# Reading a Nanobody Interface on the ABM Domain-Containing Protein

The target is the ABM domain-containing protein from Acidimicrobiaceae bacterium, and the binder is a nanobody. Both chains are numbered sequentially as shown.

Target sequence: MTKKIRFWAEYDVKPGCIDQLREVVQQQSRWAEDGEPGSLAMNWYLSPDGSRLYTFATEEDMDATWFHSKRWSENPFAEPFGELVETRRMCMYGPIDDKYKELMSKAGIEIEYFEWLTGFDRQTN

Starting nanobody sequence: EVQLVESGGGLVQPGGSLRLSCVGSGRGISIYIRGWYRQAPGQEPEFLARINASGNAEYADSVKGRFTISRDLAKSTVYLQMDYLKPEDTAVYYCNAENIFTETDAWGQGTQVTVSS

In silico complex, binder last:
């Protein structure tokens, strides 16, 4: 059983916003990379026509997930990003604490949660 | 850090209505739980209402049915509609924003509501 927590989100991109979106998403990604050593991966993907944005991220464990969430509750790019997109779906995968789920629900943050079934992460030296 | 500015207080007769507004700004304001409290002279602050990012609201029993909290996410503004006001509602009204991830609060400076004949 892996301790890793994965996050997936789907966004609709507002018309005419693609250049601004690229800049803001790059800023967010760098901000996470610079300050969140337990965030093992954060990648953003854009549909060919620029109308849909997806993110897929990996936290090394639940402690890293809490650190990320606390830090991102004060994300300086959240409001500029929110002007450019509409959130359509957020999912989390792995052994997520009940207290975390309760906190997200209290905050009004809607997330679909999925338990780990099987898999592997290949390690490199 | 977030900043909050209340407006809409004033003098009103018993049975009247007022609408308070609270404009918020700052990093992450959109996910804060927003609320209203009041404090009369010589008393502890009293919780009135709160609303989360998805619009779910909670009310103190003392104001349920008379007060309504709402929000406009695009303007980062929270409202308190107060109906059937009584002299006991006289107080300074404060808006509040809570970041439940960092366990920190921000408060406005307050707006006076006076209910008298």
């Amino acid at each position: 059983m892996t301790k890793k927590i994965r996050f997936w989100a789907e966004y609709d991109v507002k018309p005419g916003c693609i250049d601004q979106l690229r800049e803001v998403v790059q800023q967010q990604s760098r901000w996470a990379e610079d300050g969140e050593p337990g965030s093992l991966a954060m990648n953003w993907y854009l549909s060919p026509d620029g109308s849909r944005l997806y993110t897929f991220a990996t936290e090394e464990d639940m402690d890293a997930t809490w650190f990320h969430s606390k830090r991102w509750s004060e994300n300086p790019f959240a409001e500029p990003f929110g002007e450019l997109v509409e959130t359509r779906r957020m999912c989390m995968y792995g052994p997520i604490d009940d207290k975390y789920k309760e906190l997200m629900s209290k905050a009004g943050i809607e997330i679909e949660y999925f338990e780990w079934l099987t898999g592997f992460d290949r390690q490199t030296n | 850090e977030v900043q909050l500015v209340e407006s809409g207080g004033g003098l009103v007769q018993p049975g009247g209505s007022l609408r308070l507004s609270c404009v918020g700004s700052g990093r992450g304001i959109s996910i804060y739980i927003r609320g209203w409290y009041r404090q009369a002279p010589g008393q502890e602050p009293e919780f009135l209402a709160r609303i989360n990012a998805s619009g779910n609201a909670e009310y103190a029993d003392s104001v349920k049915g008379r007060f309504t909290i709402s929000r406009d996410l695009a303007k980062s503004t929270v409202y308190l509609q107060m109906d059937y006001l009584k002299p006991e509602d006289t107080a300074v009204y404060y808006c509040n924003a809570e970041n439940i991830f960092t366990e920190t609060d921000a408060w406005g400076q307050g707006t006076q509501v006076t209910v008298s004949s």

None of the binders here has been made or tested in a laboratory; the structures and the effects on binding are all computed predictions.

## Ser54 to Tyr

The starting design is the first working design. Its Ser54 sits in the second binding loop, CDR2. What happens if this small residue becomes a large aromatic one?

Prediction: the modelled interface deteriorates sharply, and the working design stays as it was. Ser54 had been resting against the target's Gly108. With Tyr54, the model can no longer place the nanobody with confidence, so there are no new contacts to read. A likely reason is size: tyrosine is far bulkier than serine.

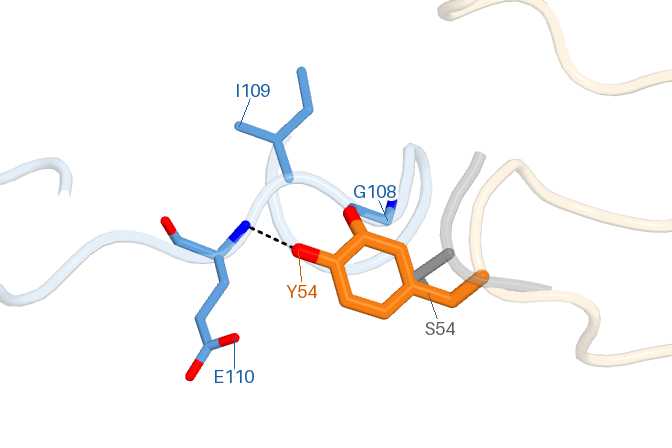
Close-up of Ser54 to Tyr, with the old side chain in gray, the new one in orange and target residues Gly108, Ile109 and Glu110 in blue. The close-ups each come from a single predicted structure, whose polar contacts are dashed; the text goes by what most predictions agree on, which may be fewer bonds.

## Ala53 to Val and Ile100 to Leu

Two greasy residues now swap for greasy relatives, Ala53 in CDR2 and Ile100 in CDR3. Does reshaping them matter?

Prediction: binding is expected to stay about the same, so neither change is carried forward. The backbone of Ala53 hydrogen-bonds to the backbone of the target's Ala107, and Val53 keeps that bond while adding contact with Ala107 and Ile109. Leu100 covers the same target residues as Ile100 did: Leu103, Lys106 and Ala107. The likely reason for so little effect is that both swaps preserve nonpolar character.

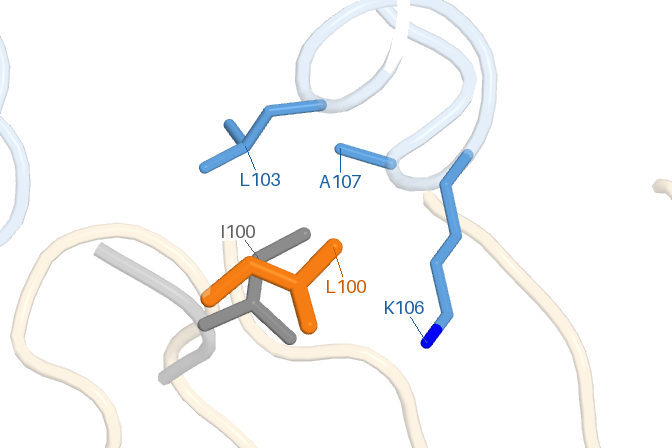
Close-up of Ile100 to Leu beside target residues Leu103, Lys106 and Ala107.

## Asn99 to Tyr

Asn99, in CDR3, is polar and medium-sized. Could a tyrosine, which is larger but can still hydrogen-bond, do its job?

Prediction: this change is predicted to diminish binding, and Asn99 stays. Asn99 hydrogen-bonds to the target's Ser73. Tyr99 bonds to the backbone of Ser69 instead and lies against Ser73. Other contacts appear, including a salt bridge from the binder's Glu98 to the target's Lys106. However, Ile31 and Phe101 both let go of Ser73, and Ile100 loses Lys106. Perhaps the larger side chain disturbs its neighbours; the new contacts evidently don't make up for it.

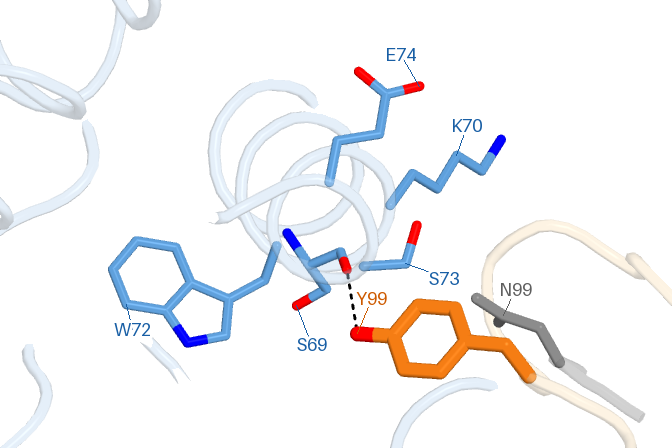
Close-up of Asn99 to Tyr near target residues Ser69, Lys70, Trp72, Ser73 and Glu74.

## Gly28 to Lys, Ser54 to Gly and Phe101 to Val

Three loops change at once: Gly28 in CDR1 gains a long charged side chain, Ser54 in CDR2 loses its side chain, and Phe101 in CDR3 shrinks. Can the interface absorb all three?

Prediction: the modelled interface collapses, and the working design is unchanged. Before, Gly28 made a backbone hydrogen bond to the target's Glu79, Ser54 touched Gly108, and Phe101 covered Ser69, Lys70, Ser73, Leu103, Met104 and Ile109. Afterwards no binding pose is reliable. Losing the broad phenylalanine surface may contribute, but this design can't separate the three changes.

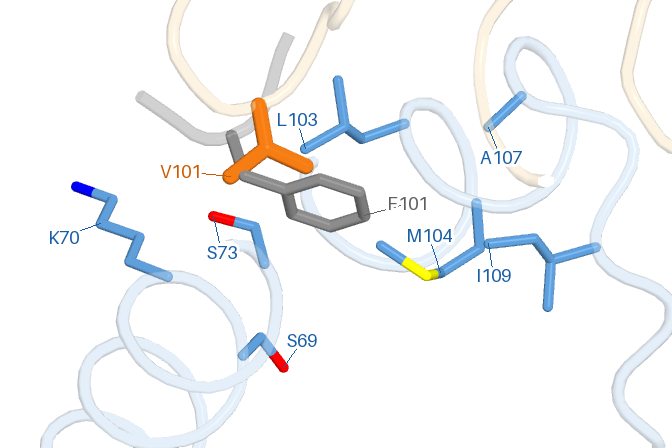
Close-up of Phe101 to Val near target residues Ser69, Lys70, Ser73, Leu103, Met104, Ala107 and Ile109.

## Thr102 to Asn

Thr102, at the far side of CDR3, only grazes the target's Lys70, Ser73 and Glu74. Would a more capable hydrogen-bonding side chain help?

Prediction: there is no real change in expected binding, and Thr102 is kept. Asn102 does form hydrogen bonds, to Ser73 and Glu74, yet the design gains nothing overall. One possible reason is that polar groups give up bonds with water to make such contacts, which can cancel the benefit.

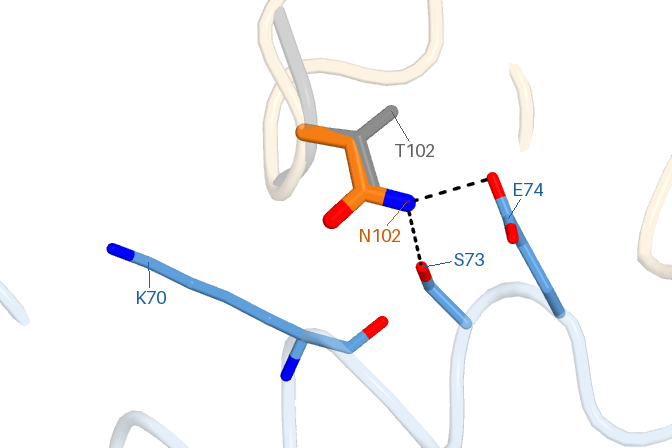
Close-up of Thr102 to Asn near target residues Lys70, Ser73 and Glu74.

## Ile29 to Val, Ile31 to Glu and Asn99 to Gly

In CDR1, Ile29 is trimmed and Ile31 becomes negatively charged; in CDR3, Asn99 loses its side chain. How much does that cost?

Prediction: a great deal. Binding is predicted to diminish severely, and none of the three is adopted. Ile29 had offered a backbone hydrogen bond to the target's Glu79, while Ile31 and Asn99 both met Ser73, one by packing and the other by hydrogen bonding. The new model gives no trustworthy pose. Glu31 brings a negative charge close to the target's Glu74, a plausible source of repulsion, though the blame can't be assigned to one change.

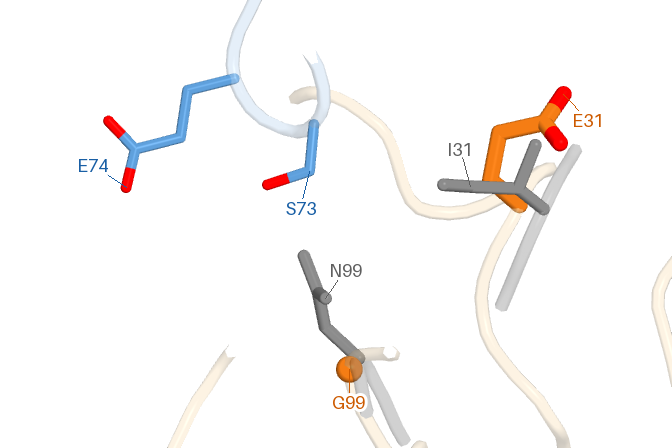
Close-up of Ile31 to Glu and Asn99 to Gly near target residues Ser73 and Glu74.

## Arg27 to Ser, Ile31 to Thr and Ile33 to His

Here CDR1 exchanges a positive charge and two greasy side chains for smaller or more polar ones. Do new hydrogen bonds compensate?

Prediction: not enough. The modelled interface deteriorates, and the working design stands. Arg27 packed against the target's Glu74 and Pro76; Ser27 reaches only Pro76. Thr31 and His33 replace packing on Ser73 and Lys106 with hydrogen bonds to the backbones of those same residues. Ser30 also gains contacts with Glu79, but in CDR2 Asn52 and Ala53 lose their hydrogen bonds to Lys106 and Ala107. The loss of nonpolar surface may be part of the cost.

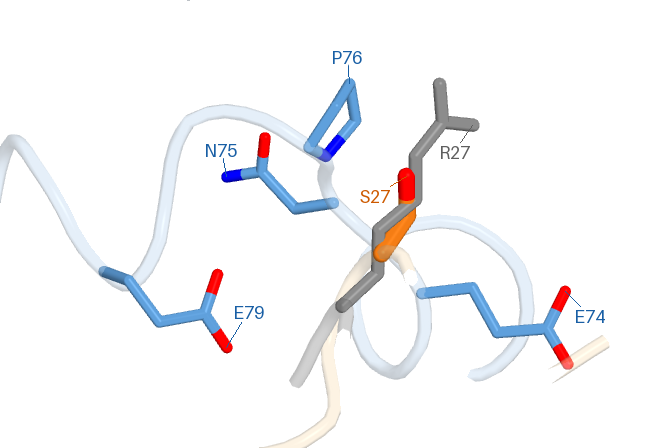
Close-up of Arg27 to Ser near target residues Glu74, Asn75, Pro76 and Glu79.

## Ile33 to Val and Ala53 to Ser

Ile33 in CDR1 gets slightly shorter, and Ala53 in CDR2 gains a hydroxyl. Are such small changes harmless?

Prediction: no, this pair is predicted to diminish binding, and both original residues remain. Ile33 packs on the target's Lys106, whereas Val33 only skims Lys106 and Ala107. Ser53 keeps the backbone bond to Ala107 and adds one from its side chain. Phe101, meanwhile, loses Leu103. The shorter side chain at position 33 probably fills the space less well, but the two effects aren't isolated.

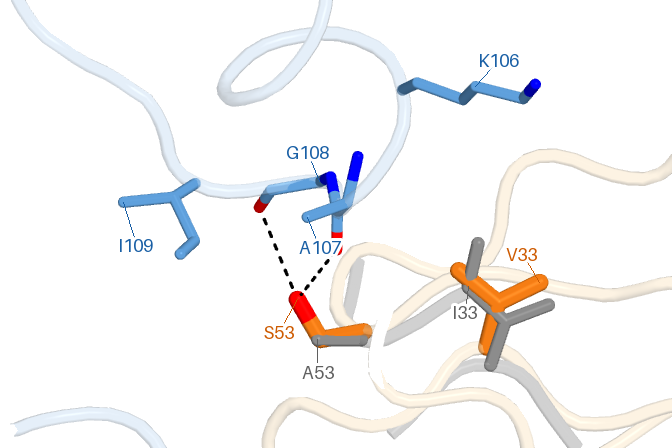
Close-up of Ala53 to Ser and Ile33 to Val near target residues Lys106, Ala107, Gly108 and Ile109.

## Ile29 to Glu

Now Ile29 in CDR1 changes alone, from greasy to negatively charged. Does the target notice?

Prediction: the modelled interface comes out about even, and Ile29 stays. The residue's backbone bond to the target's Glu79 disappears, as does the one from Gly28, and Glu29 has no lasting contact of its own. Arg27 and Ile100 also lose some packing, while Phe101 picks up the target's Tyr100. The Ile29 side chain made no listed contact to begin with, which may explain why its chemistry matters little.

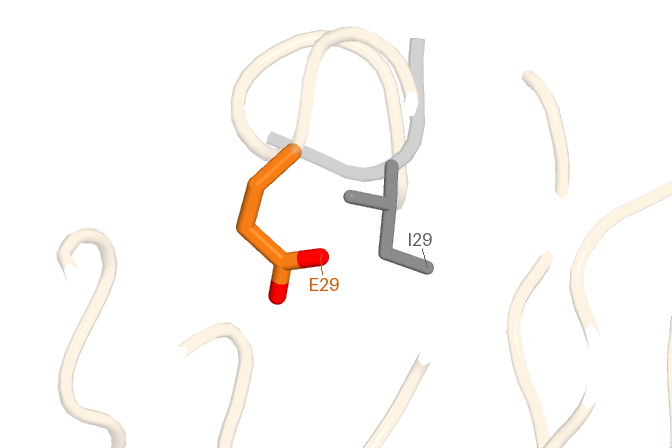
Close-up of Ile29 to Glu, with the old binder laid onto the new pose and no target residue near enough to be drawn.

## Gly28 to Ser, Tyr32 to Leu and Ala53 to Gln

This design alters two CDR1 positions and one in CDR2. Which way does the balance tip?

Prediction: neither way; expected binding is about the same, and nothing is carried forward. Gly28 trades its backbone bond to the target's Glu79 for a Ser28 side-chain bond to the backbone of Ser73. Tyr32 had only brushed Ser73 and Glu74, and Leu32 holds neither. Gln53 retains the backbone bond to Ala107. Arg27 gains a bond to the backbone of Glu74, while Ile100 and Phe101 lose some packing. Gains and losses may simply offset.

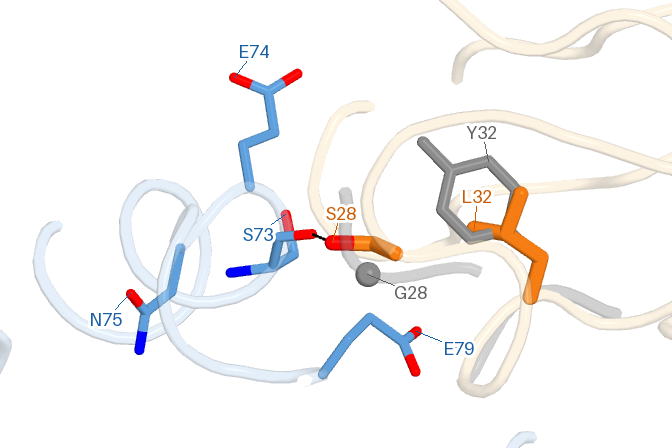
Close-up of Gly28 to Ser and Tyr32 to Leu near target residues Ser73, Glu74, Asn75 and Glu79.

## Gly28 to Gln and Ile29 to Pro

Both of these neighbours in CDR1 use their backbones to bond with the target's Glu79. What if both are replaced?

Prediction: the modelled interface is again roughly level, and the working design is retained. Both backbone bonds vanish. Gln28 packs on Ala78 instead, and Pro29 has no steady partner. Ile100 also releases Lys106, and Phe101 releases Ile109. The contacts don't fully explain why the result holds up, though the Gln28 packing may compensate in part.

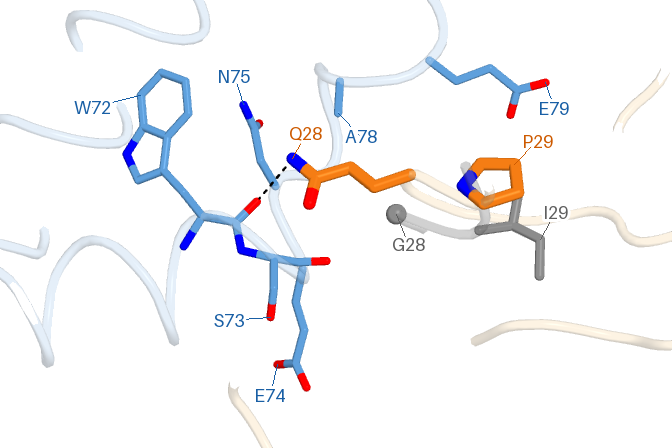
Close-up of Gly28 to Gln and Ile29 to Pro near target residues Trp72, Ser73, Glu74, Asn75, Ala78 and Glu79.

## Phe101 to His

Phe101 in CDR3 changes alone this time. Histidine is also aromatic, so is a ring enough?

Prediction: it is not. Binding is predicted to diminish drastically, and Phe101 stays. Phenylalanine spreads over the target's Ser69, Lys70, Ser73, Leu103, Met104 and Ile109; with His101, the model finds no dependable pose. Histidine is smaller and more polar, which probably suits the nonpolar part of this surface poorly.

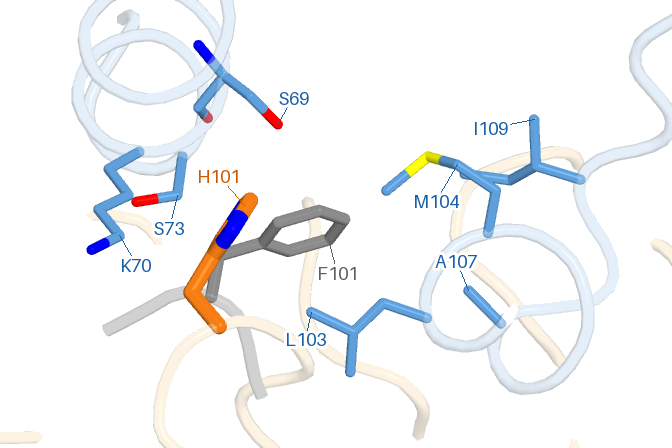
Close-up of Phe101 to His near target residues Ser69, Lys70, Ser73, Leu103, Met104, Ala107 and Ile109.

## Arg27 to Asn, Gly28 to Asn and Ser54 to Ala

Two asparagines enter CDR1, and Ser54 in CDR2 loses its hydroxyl. Does the trade pay?

Prediction: yes, this combination is predicted to boost binding, and all three changes enter the working design. Arg27 had packed on the target's Glu74 and Pro76; Asn27 keeps Pro76 and hydrogen-bonds to the backbones of Glu74 and Asn75. Asn28 swaps a backbone bond to Glu79 for side-chain bonds to the backbones of Trp72 and Ser73, plus packing on Ser73 and Ala78. Ala54 still rests on Gly108. The amide side chains probably suit the exposed polar backbone here, but the gain belongs to the trio.

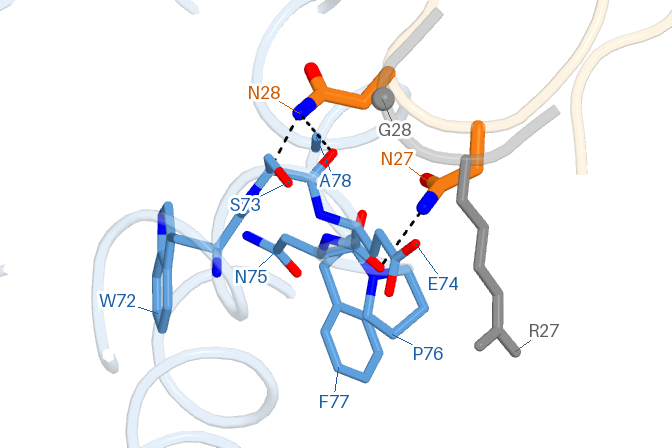
Close-up of Arg27 to Asn and Gly28 to Asn near target residues Trp72, Ser73, Glu74, Asn75, Pro76, Phe77 and Ala78.

## Phe101 to Ser

With the improved CDR1 in place, can Phe101 be cut down to a small polar residue?

Prediction: the modelled interface falls apart, so Phe101 remains. Its packing on the target's Ser69, Lys70, Ser73, Leu103, Met104 and Ile109 has no successor, because no confident placement emerges. Serine is too small to cover that area, the likeliest reason for the loss.

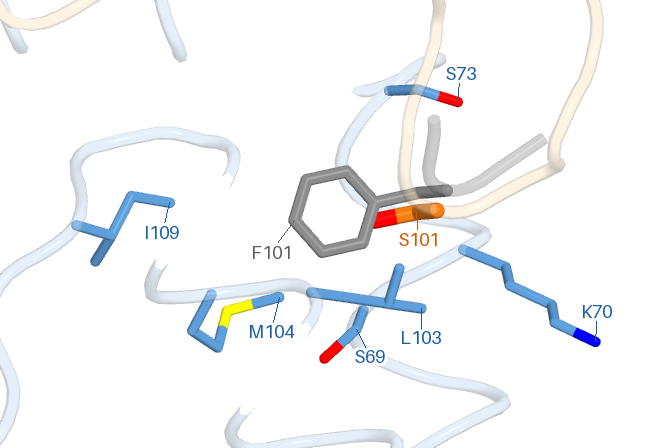
Close-up of Phe101 to Ser near target residues Ser69, Lys70, Ser73, Leu103, Met104 and Ile109.

## Ile31 to Met

Ile31 in CDR1 packs on the target's Ser73. What does a longer, more flexible greasy side chain do there?

Prediction: the modelled interface improves, and Met31 joins the working design. Met31 still packs on Ser73. Around it, Asn27 and Asn28 both gain packing on Glu74, and Asn28 adds a backbone bond to Glu79. Since this change stands alone, the gain is its own; methionine's extra reach may help the loop settle.

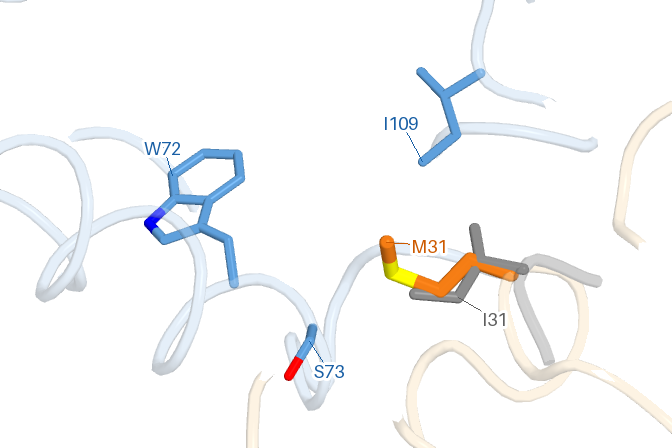
Close-up of Ile31 to Met near target residues Trp72, Ser73 and Ile109.

## Ser30 to Gly, Tyr32 to Asn and Ile33 to Tyr

Three more CDR1 positions change together. Does a large aromatic at position 33 find a use?

Prediction: expected binding barely moves, and the working design is kept. Tyr33 packs on the target's Lys106 and Ala107, just as Ile33 did. Ser30 and Tyr32 had made only glancing contact, and their replacements make none that lasts. Gly26 and Asn28 gain backbone bonds to Glu79 and Ser73, while Asn27 loses packing on Asn75 and Pro76. The preserved contacts at position 33 fit the level result.

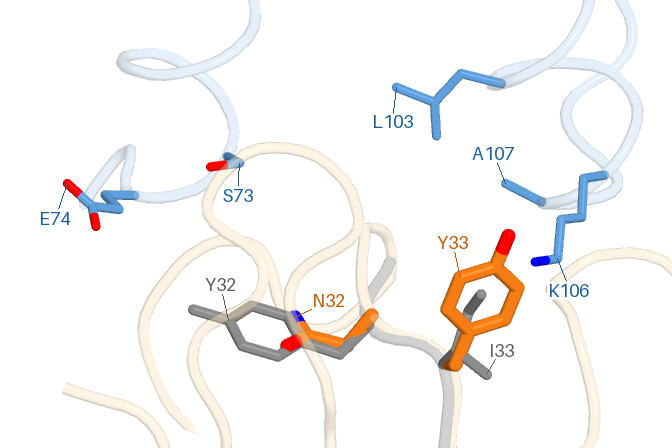
Close-up of Ile33 to Tyr and Tyr32 to Asn near target residues Ser73, Glu74, Leu103, Lys106 and Ala107.

## Ile29 to Leu and Asp105 to Thr

Ile29 in CDR1 takes a close relative, and Asp105 in CDR3, which has no steady contact, loses its charge. Can such quiet positions matter?

Prediction: together they are predicted to boost binding, and both are carried forward. Ile29's backbone bond to the target's Glu79 goes, but Gly26 supplies one. Asn28 pairs backbone to backbone with Ser73, and Met31 reaches Trp72. Asn27 gives up Asn75 and Pro76. Neither Leu29 nor Thr105 holds the target directly, so any benefit is probably indirect, and its split between them is unknown.

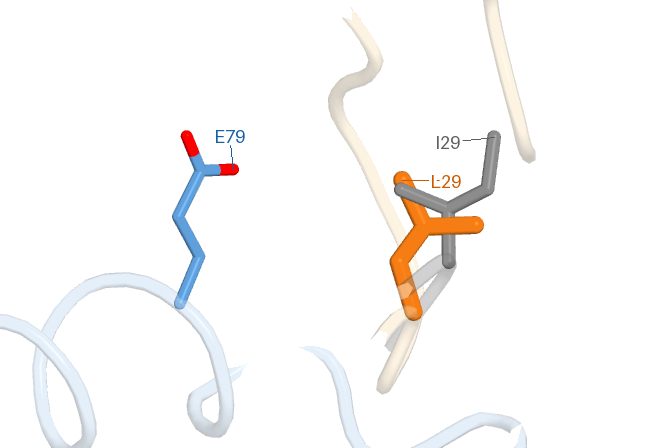
Close-up of Ile29 to Leu near target residue Glu79.

## The final design

The last working design is the overall best, with a predicted improvement over the start that is large. It carries Asn27, Asn28, Leu29, Met31, Ala54 and Thr105.

Final nanobody sequence: EVQLVESGGGLVQPGGSLRLSCVGSGNNLSMYIRGWYRQAPGQEPEFLARINAAGNAEYADSVKGRFTISRDLAKSTVYLQMDYLKPEDTAVYYCNAENIFTETTAWGQGTQVTVSS

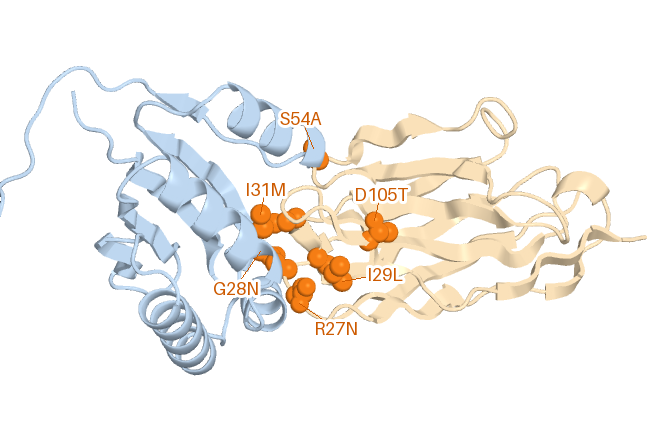
The whole final complex, with the target in pale blue, the binder in pale orange and the side chains that differ from the start as orange spheres.

## What this target wants from a binder

The predictions favor a large, greasy anchor at position 101. Phe101 covers the target's Lys70, Leu103, Met104, Ala107 and Ile109, and histidine or serine alone ruins the model. Beside it, Ile100 adds nonpolar packing, and leucine looks equally acceptable.

At position 99, keep asparagine for its bond to Ser73; tyrosine alone is worse. At position 54, stay small: tyrosine fails alone, while alanine appears in a winning trio. Position 53 matters mainly for its backbone bond to Ala107.

In CDR1, position 31 favors a long nonpolar side chain, with methionine the clearest gain. Position 33 suits a side chain that packs on Lys106 and Ala107; isoleucine does, and tyrosine seems tolerated. Asparagines at 27 and 28 look favorable against the Trp72 to Asn75 backbone, though they were tested only together and with Ala54. Position 29 is forgiving, since even glutamate changes little.

Avoid shrinking or polarizing the anchor, crowding position 54, and counting hydrogen bonds as if each one must improve binding.